The target is a GAF domain-containing protein from Gammaproteobacteria. Its binding site combines hydrophobic residues from strands, helices and loops with several charged side chains.

Target sequence: MIAPDMPHNEAERLTVLRDLQLLDSESDKGFDRLTELATQIFDVPMSMITLIDEERQWFKSHQGLKVCETPRRISFCGHVVADGQPMVVNNALRDARFSDNPLVTGDPFIRFYAGYPLFVEPEACVGTLCLIGMLPRAFEETDMQRLKLLAAQAEELIQLHILRVQANQRDRA

The binder is a nanobody, starting from this sequence: QLQLVESGGGLVQAGGSMRLSCAASRNIEAYMMGWHRQAPGKQRELVAKIIVVRTSYADSVKGRFTISRDNTKNTVYLQMNSLKVEDTAVYYCAAERVLIGKTYWGQGTQVTVSS

Predicted starting complex, target first:
Amino acid sequence: MIAPDMPHNEAERLTVLRDLQLLDSESDKGFDRLTELATQIFDVPMSMITLIDEERQWFKSHQGLKVCETPRRISFCGHVVADGQPMVVNNALRDARFSDNPLVTGDPFIRFYAGYPLFVEPEACVGTLCLIGMLPRAFEETDMQRLKLLAAQAEELIQLHILRVQANQRDRA
Amino acid sequence: QLQLVESGGGLVQAGGSMRLSCAASRNIEAYMMGWHRQAPGKQRELVAKIIVVRTSYADSVKGRFTISRDNTKNTVYLQMNSLKVEDTAVYYCAAERVLIGKTYWGQGTQVTVSS
Repeated sequence: MIAPDMPHNEAERLTVLRDLQLLDSESDKGFDRLTELATQIFDVPMSMITLIDEERQWFKSHQGLKVCETPRRISFCGHVVADGQPMVVNNALRDARFSDNPLVTGDPFIRFYAGYPLFVEPEACVGTLCLIGMLPRAFEETDMQRLKLLAAQAEELIQLHILRVQANQRDRA
Repeated sequence: QLQLVESGGGLVQAGGSMRLSCAASRNIEAYMMGWHRQAPGKQRELVAKIIVVRTSYADSVKGRFTISRDNTKNTVYLQMNSLKVEDTAVYYCAAERVLIGKTYWGQGTQVTVSS
């Protein structure tokens, strides 16, 4: 198993992430509708909007899951955040980074992954919109373009959340 | 397939301390770990839980009990201080598989606190 690297701007990235006030926040219909739509568009059992904190992957929204976080070092999404680039794993059993990952060798036996980075500032990748399947799968350029559009929607939902937090702070001042 | 084996239980006087251990048959990094207990005639209750970097405790044990984990040894610990007769129970180690929430249980270890 190869754990995700740290992005070059990790300290600044974590400051931006924590200032969002999304970590450990309540569920949100907008985010949940987006992940639900993603499962239907791509016909996958699992979709998440993930935030990559210092030691954990935390799920702002998830479909097909029961727990809201995992360790960062076993995450697939940590690699997307480290590189700032989308990642596709057609078959995790054939990928040296993941073939012995505990999420691949045991429940839920991940085989397919596609993740798209979520930027809130030009250099601050805070997490991903991602898709997970238990069967190997091709992921074509048209699929990537659809995922990119959904990721752009996720970024706009994050921006709306930022505006709500800022408005609440002004009201209390 | 995950097997959990508790140890460290036994008899202790009130006010004393005891450390429970839970050895896992494989790497526990993909699990949220916890301790539960069941007193005679009562339902099993959560005592302490450790997720990645965060811990939580039942109100009845806060400040007295500490959960910790060592992923390199595949082991989870419960340090119990200032023990009370009310802490007498069978203590169970639990592991919850991340993402799917499947729970695995140990056989339990008896803790008896005498006055």

Numbering runs sequentially along each chain, without an antibody scheme. All structures and binding effects here are computed, and none has been tested experimentally. Each step mutates the current lead, the best design so far, and only improvements carry forward.

## Step 1: CDR2 and CDR3

V to H at position 53 with G to I at position 101 is predicted to be strongly deleterious. Binder V53 rests against target E55, and G101 grazes target K66 and V67. The variant cannot be placed reliably, perhaps because of the added bulk.

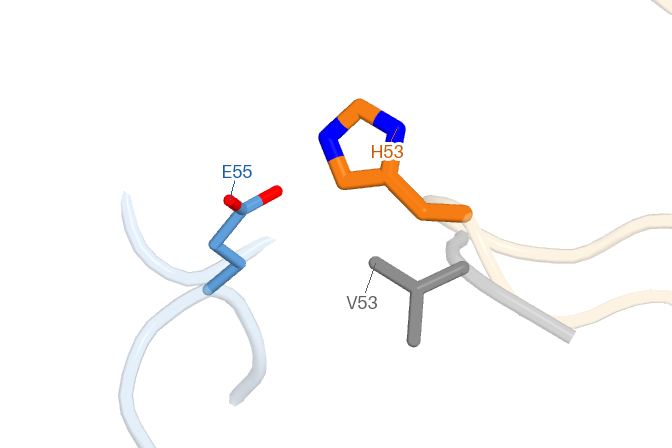
V to H at position 53 near target E55, with the old side chain gray, the new orange and the target blue. Each close-up shows one of several predicted models, with close polar atoms joined by dashes; the text follows the consensus of the predictions, so the two can differ.

## Step 2: CDR1 and CDR2

M to E at position 32 with V to G at position 52 is expected to enhance affinity greatly, and becomes the current lead. Position 32 lets go of target V67, while position 52 leaves target E69 and only brushes P71. Binder R54 loses its salt bridge to target D24, but binder I51 gains packing against target P71. Glycine may let CDR2 settle better, though neither mutation is tested alone.

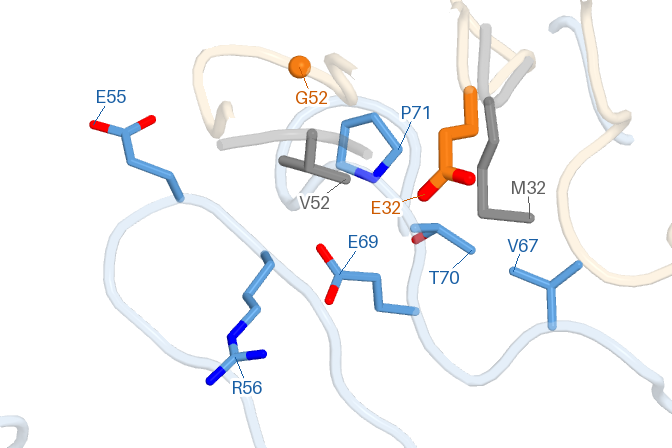
Mutations to G52 and E32, with target V67, E69 and P71.

## Step 3: Positions 54, 99 and 101

Combining R to K at position 54, L to V at position 99 and G to Y at position 101 is expected to reduce affinity sharply. Binder L99 nestles among target F59, L65, T70, L103 and P108. Valine may be too short for that largely hydrophobic pocket, but no dependable structure shows which mutation matters.

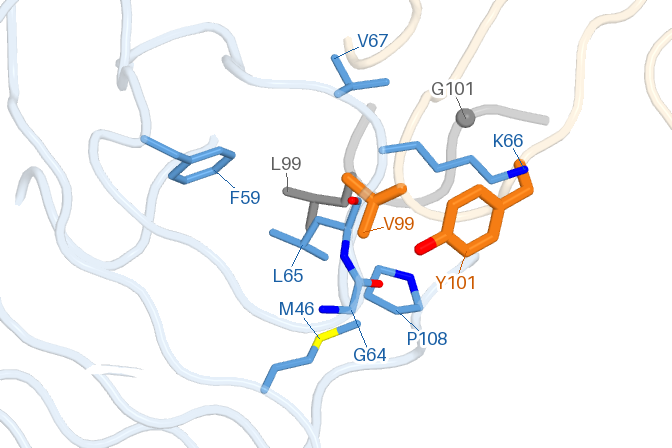
Mutations to V99 and Y101, overlaid on the earlier pose near target F59, L65 and K66.

## Step 4: Positions 54, 97 and 99

R to T at position 54, R to F at position 97 and L to E at position 99 are together predicted to be highly deleterious. No convincing complex emerges. Plausible costs include burying a charge in the pocket and removing binder R54's salt bridge with target E69.

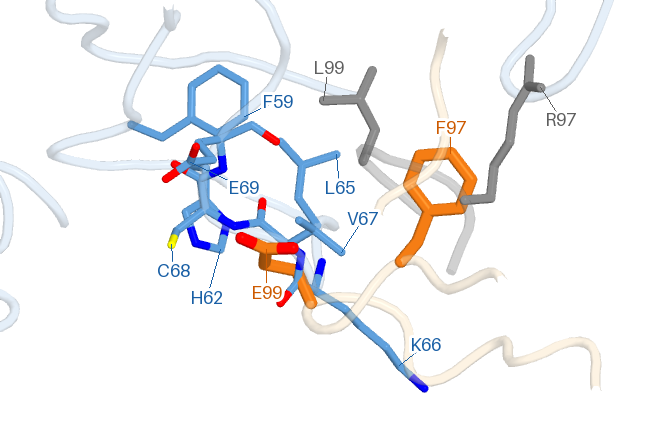
Mutations to E99 and F97, overlaid on the earlier pose near target F59, H62 and L65.

## Step 5: Position 29

E to D at position 29 is expected to reduce affinity severely. Binder E29, in CDR1, lies against target R73 and I74 and forms a salt bridge with that arginine. Aspartate keeps the charge but is shorter, so reach may matter, although the variant's placement is uncertain.

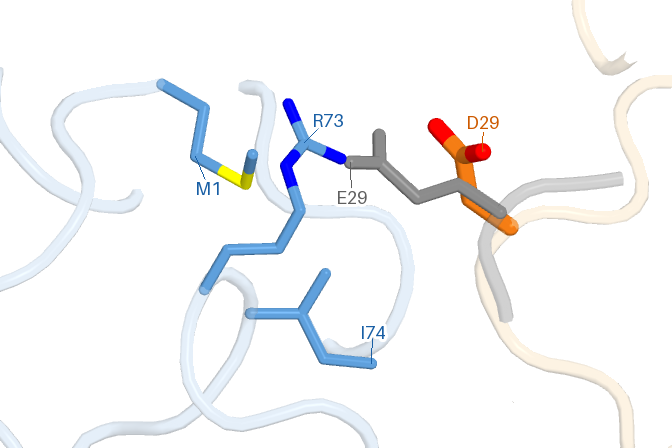
E to D at position 29, with target R73 and I74.

## Step 6: Positions 52 and 54

G to R at position 52 plus R to Y at position 54 is predicted to be strongly deleterious. The model finds no trustworthy arrangement. Arginine may crowd target P71, and tyrosine cannot replace the salt bridge to target E69.

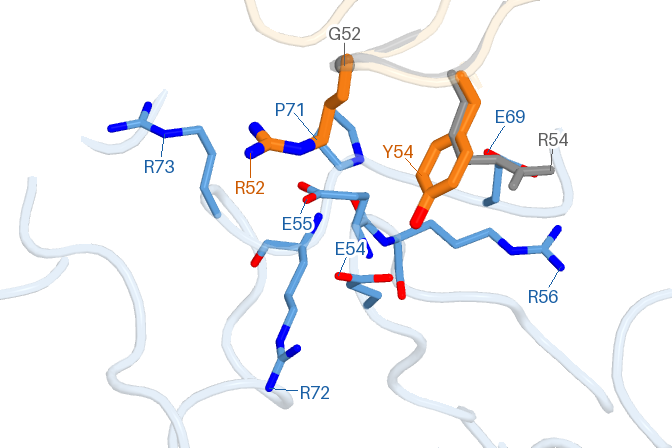
Mutations to R52 and Y54, overlaid on the earlier pose near target R56, E69 and P71.

## Step 7: Two isoleucines

With I to K at position 51 and I to T at position 100, affinity is expected to fall steeply. Binder I51 packs against target E69 and P71, whereas lysine merely skims E69. Binder T100 keeps its packing and adds a hydrogen bond to target D107, but binder E32 now sits near the similarly charged target E69. Lost packing and repulsion may outweigh the new bond.

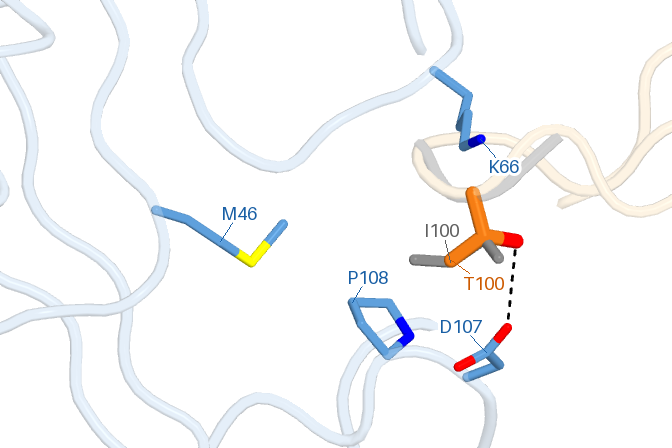
I to T at position 100, with target D107 and P108.

## Step 8: All three CDRs

A to Q at position 30, G to A at position 52 and I to T at position 100 are jointly predicted to be very deleterious. Binder A30 sits against target P102, and G52 beside target P71. Larger residues may fit poorly there, but without a reliable complex the cause stays open.

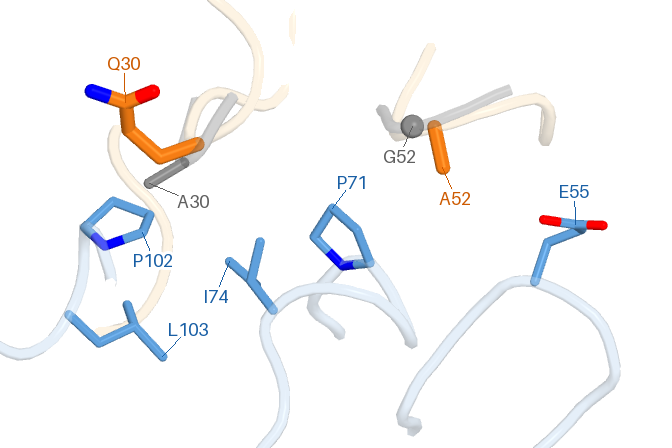
Mutations to Q30 and A52, with target P71 and P102.

## Step 9: Positions 99 and 100

L to F at position 99 with I to N at position 100 is predicted to be neutral, so neither is kept. Phenylalanine stays in the pocket, gaining target M46 and M48 while losing L103. Asparagine trades packing for a hydrogen bond to target D107. The pocket seems to accept another large hydrophobic residue.

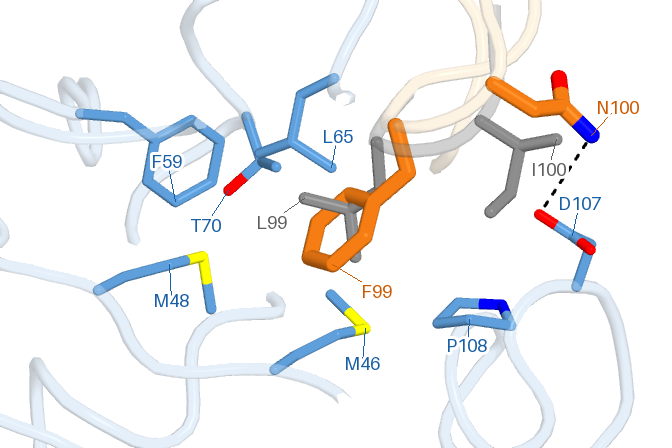
Mutations to F99 and N100, with target M46, M48, F59 and D107.

## Step 10: Positions 30 and 97

A to P at position 30 with R to L at position 97 is expected to reduce affinity greatly. Proline adds contact with target L103, but leucine loses arginine's hydrogen bonds to the backbone of target P102 and D107. Binder L99 also loses its hold on target L65, K66 and T70, suggesting that CDR3 shifts.

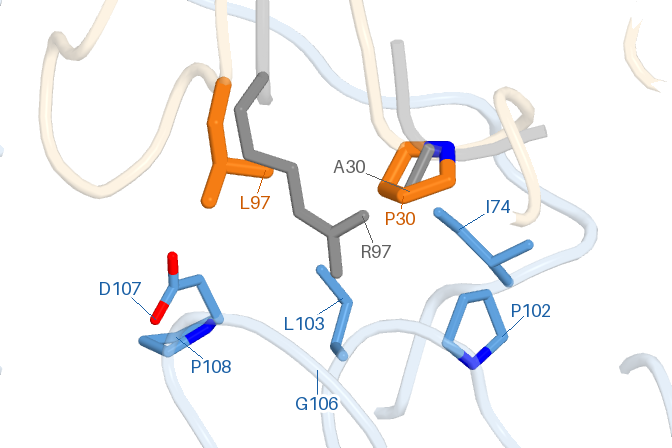
Mutations to P30 and L97, with target P102, L103 and D107.

## Step 11: Along CDR3

E to R at position 96, R to H at position 97 and T to Q at position 103 are together predicted to be beneficial, and all join the current lead. Binder R96 still touches target V67. Binder H97 hydrogen-bonds to the target backbone at D107 but no longer at P102, and binder Q103 makes no lasting contact. These contacts do not explain the gain.

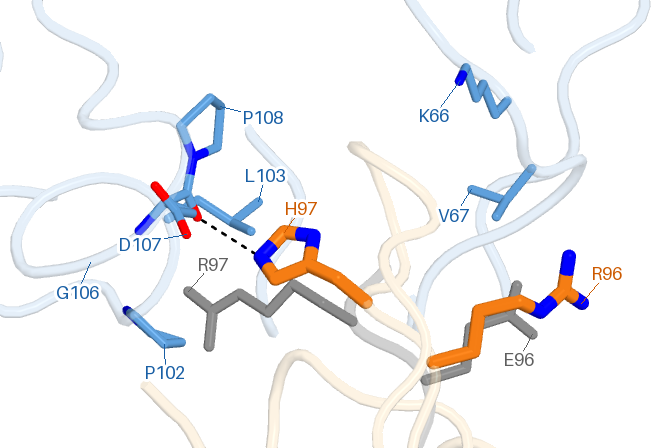
Mutations to R96 and H97, with target V67, P102 and D107.

## Step 12: Position 54

R to W at position 54 is predicted to be strongly deleterious. Arginine packs against target R56, despite their shared charge, and pairs with target E69. Tryptophan gives up both and just grazes target E55, which suggests those interactions matter.

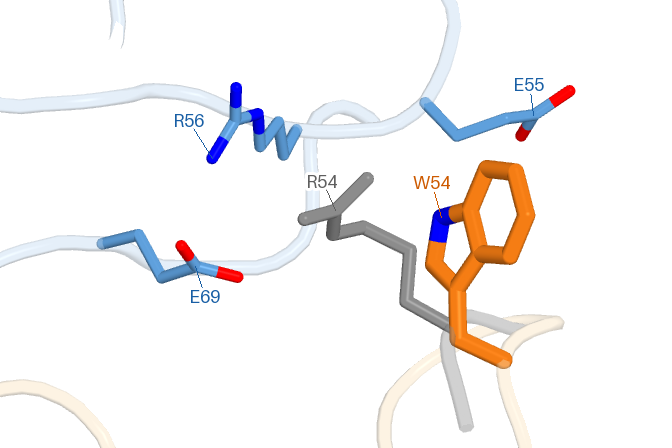
R to W at position 54, with target E55, R56 and E69.

## Step 13: Position 103

Q to T at position 103 is predicted to be neutral, and the current lead keeps glutamine. Neither residue steadily touches the target, so step 11's gain probably comes from position 96, 97 or both.

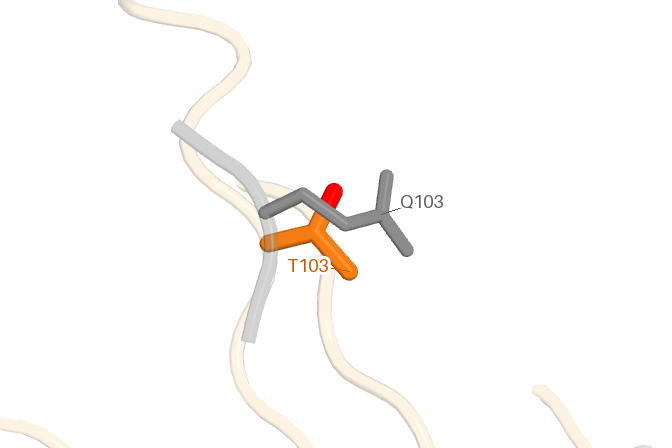
Q to T at position 103, with no target residue close enough to draw.

## Step 14: Position 96

R to V at position 96 is expected to enhance affinity, and is carried forward. Both residues lean on target V67, and binder L99 now also reaches target M48. A compact nonpolar side chain may suit V67 better and help seat the loop.

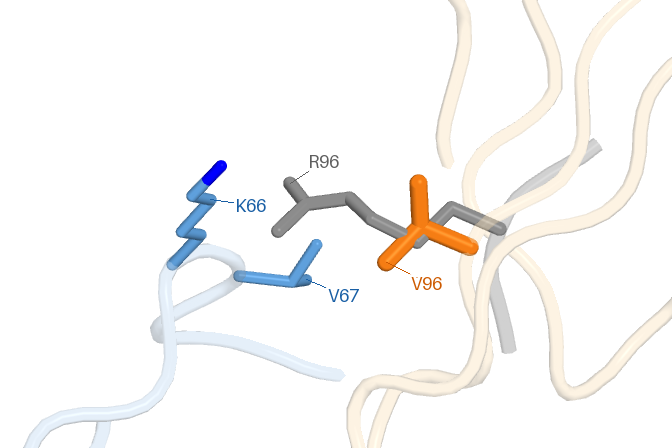
R to V at position 96, with target K66 and V67.

## Step 15: Positions 51 and 54

I to L at position 51 with R to E at position 54 is predicted to be deleterious. Leucine preserves the packing against target E69 and P71. Glutamate forms a salt bridge with target R56 but faces like-charged E69, apparently a poorer trade, even with a new hydrogen bond from binder Q103 to target K66.

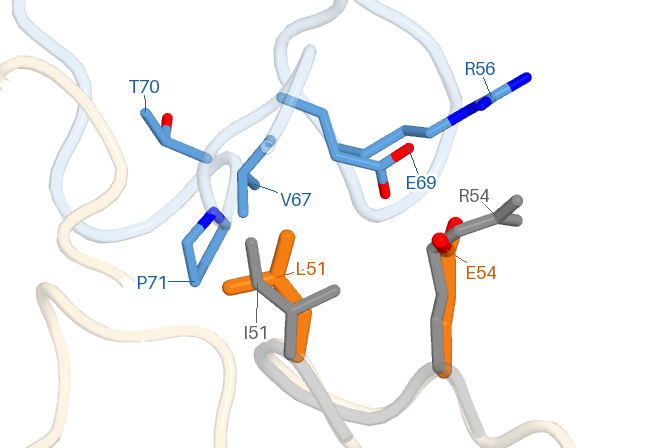
Mutations to L51 and E54, with target R56, E69 and P71.

## Step 16: Position 100

I to V at position 100 is expected to leave affinity about unchanged, and is not kept. Valine retains target D107 and adds P108, while binder K102 gains a salt bridge to D107. The added contacts bring no clear predicted benefit.

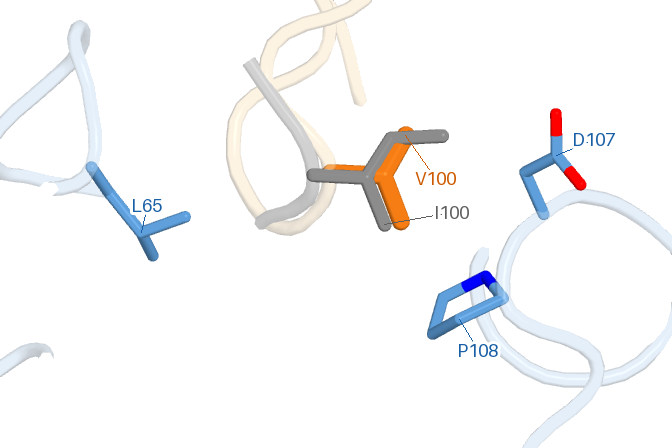
I to V at position 100, with target L65, D107 and P108.

## What the predictions favor

The best design comes from step 14 and is predicted to bind far better than the start. It carries E32, G52, V96, H97 and Q103.

Final sequence: QLQLVESGGGLVQAGGSMRLSCAASRNIEAYEMGWHRQAPGKQRELVAKIIGVRTSYADSVKGRFTISRDNTKNTVYLQMNSLKVEDTAVYYCAAVHVLIGKQYWGQGTQVTVSS

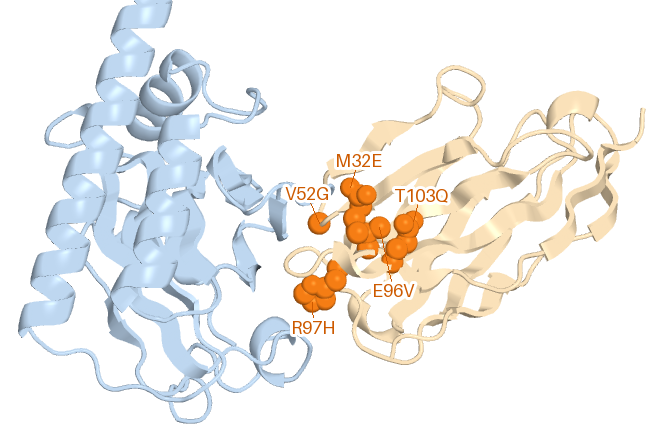
The final complex, with the target pale blue, the binder pale orange and side chains that differ from the start as orange spheres.

In CDR3, the predictions favor a large hydrophobic residue at position 99, facing target M48, F59 and P108. They also favor valine at 96 against target V67, and a hydrogen-bond donor at 97 for the backbone of target D107. Binder positions 100 and 103 tolerate conservative changes.

Elsewhere, they favor glutamate at binder position 29 for target R73, arginine at 54 for target E69, and an aliphatic residue at 51 against target P71. Single mutations argue against shortening E29 or putting tryptophan at 54. Combined mutations argue, less directly, for keeping positions 30 and 52 small and keeping charge out of 51 and 99.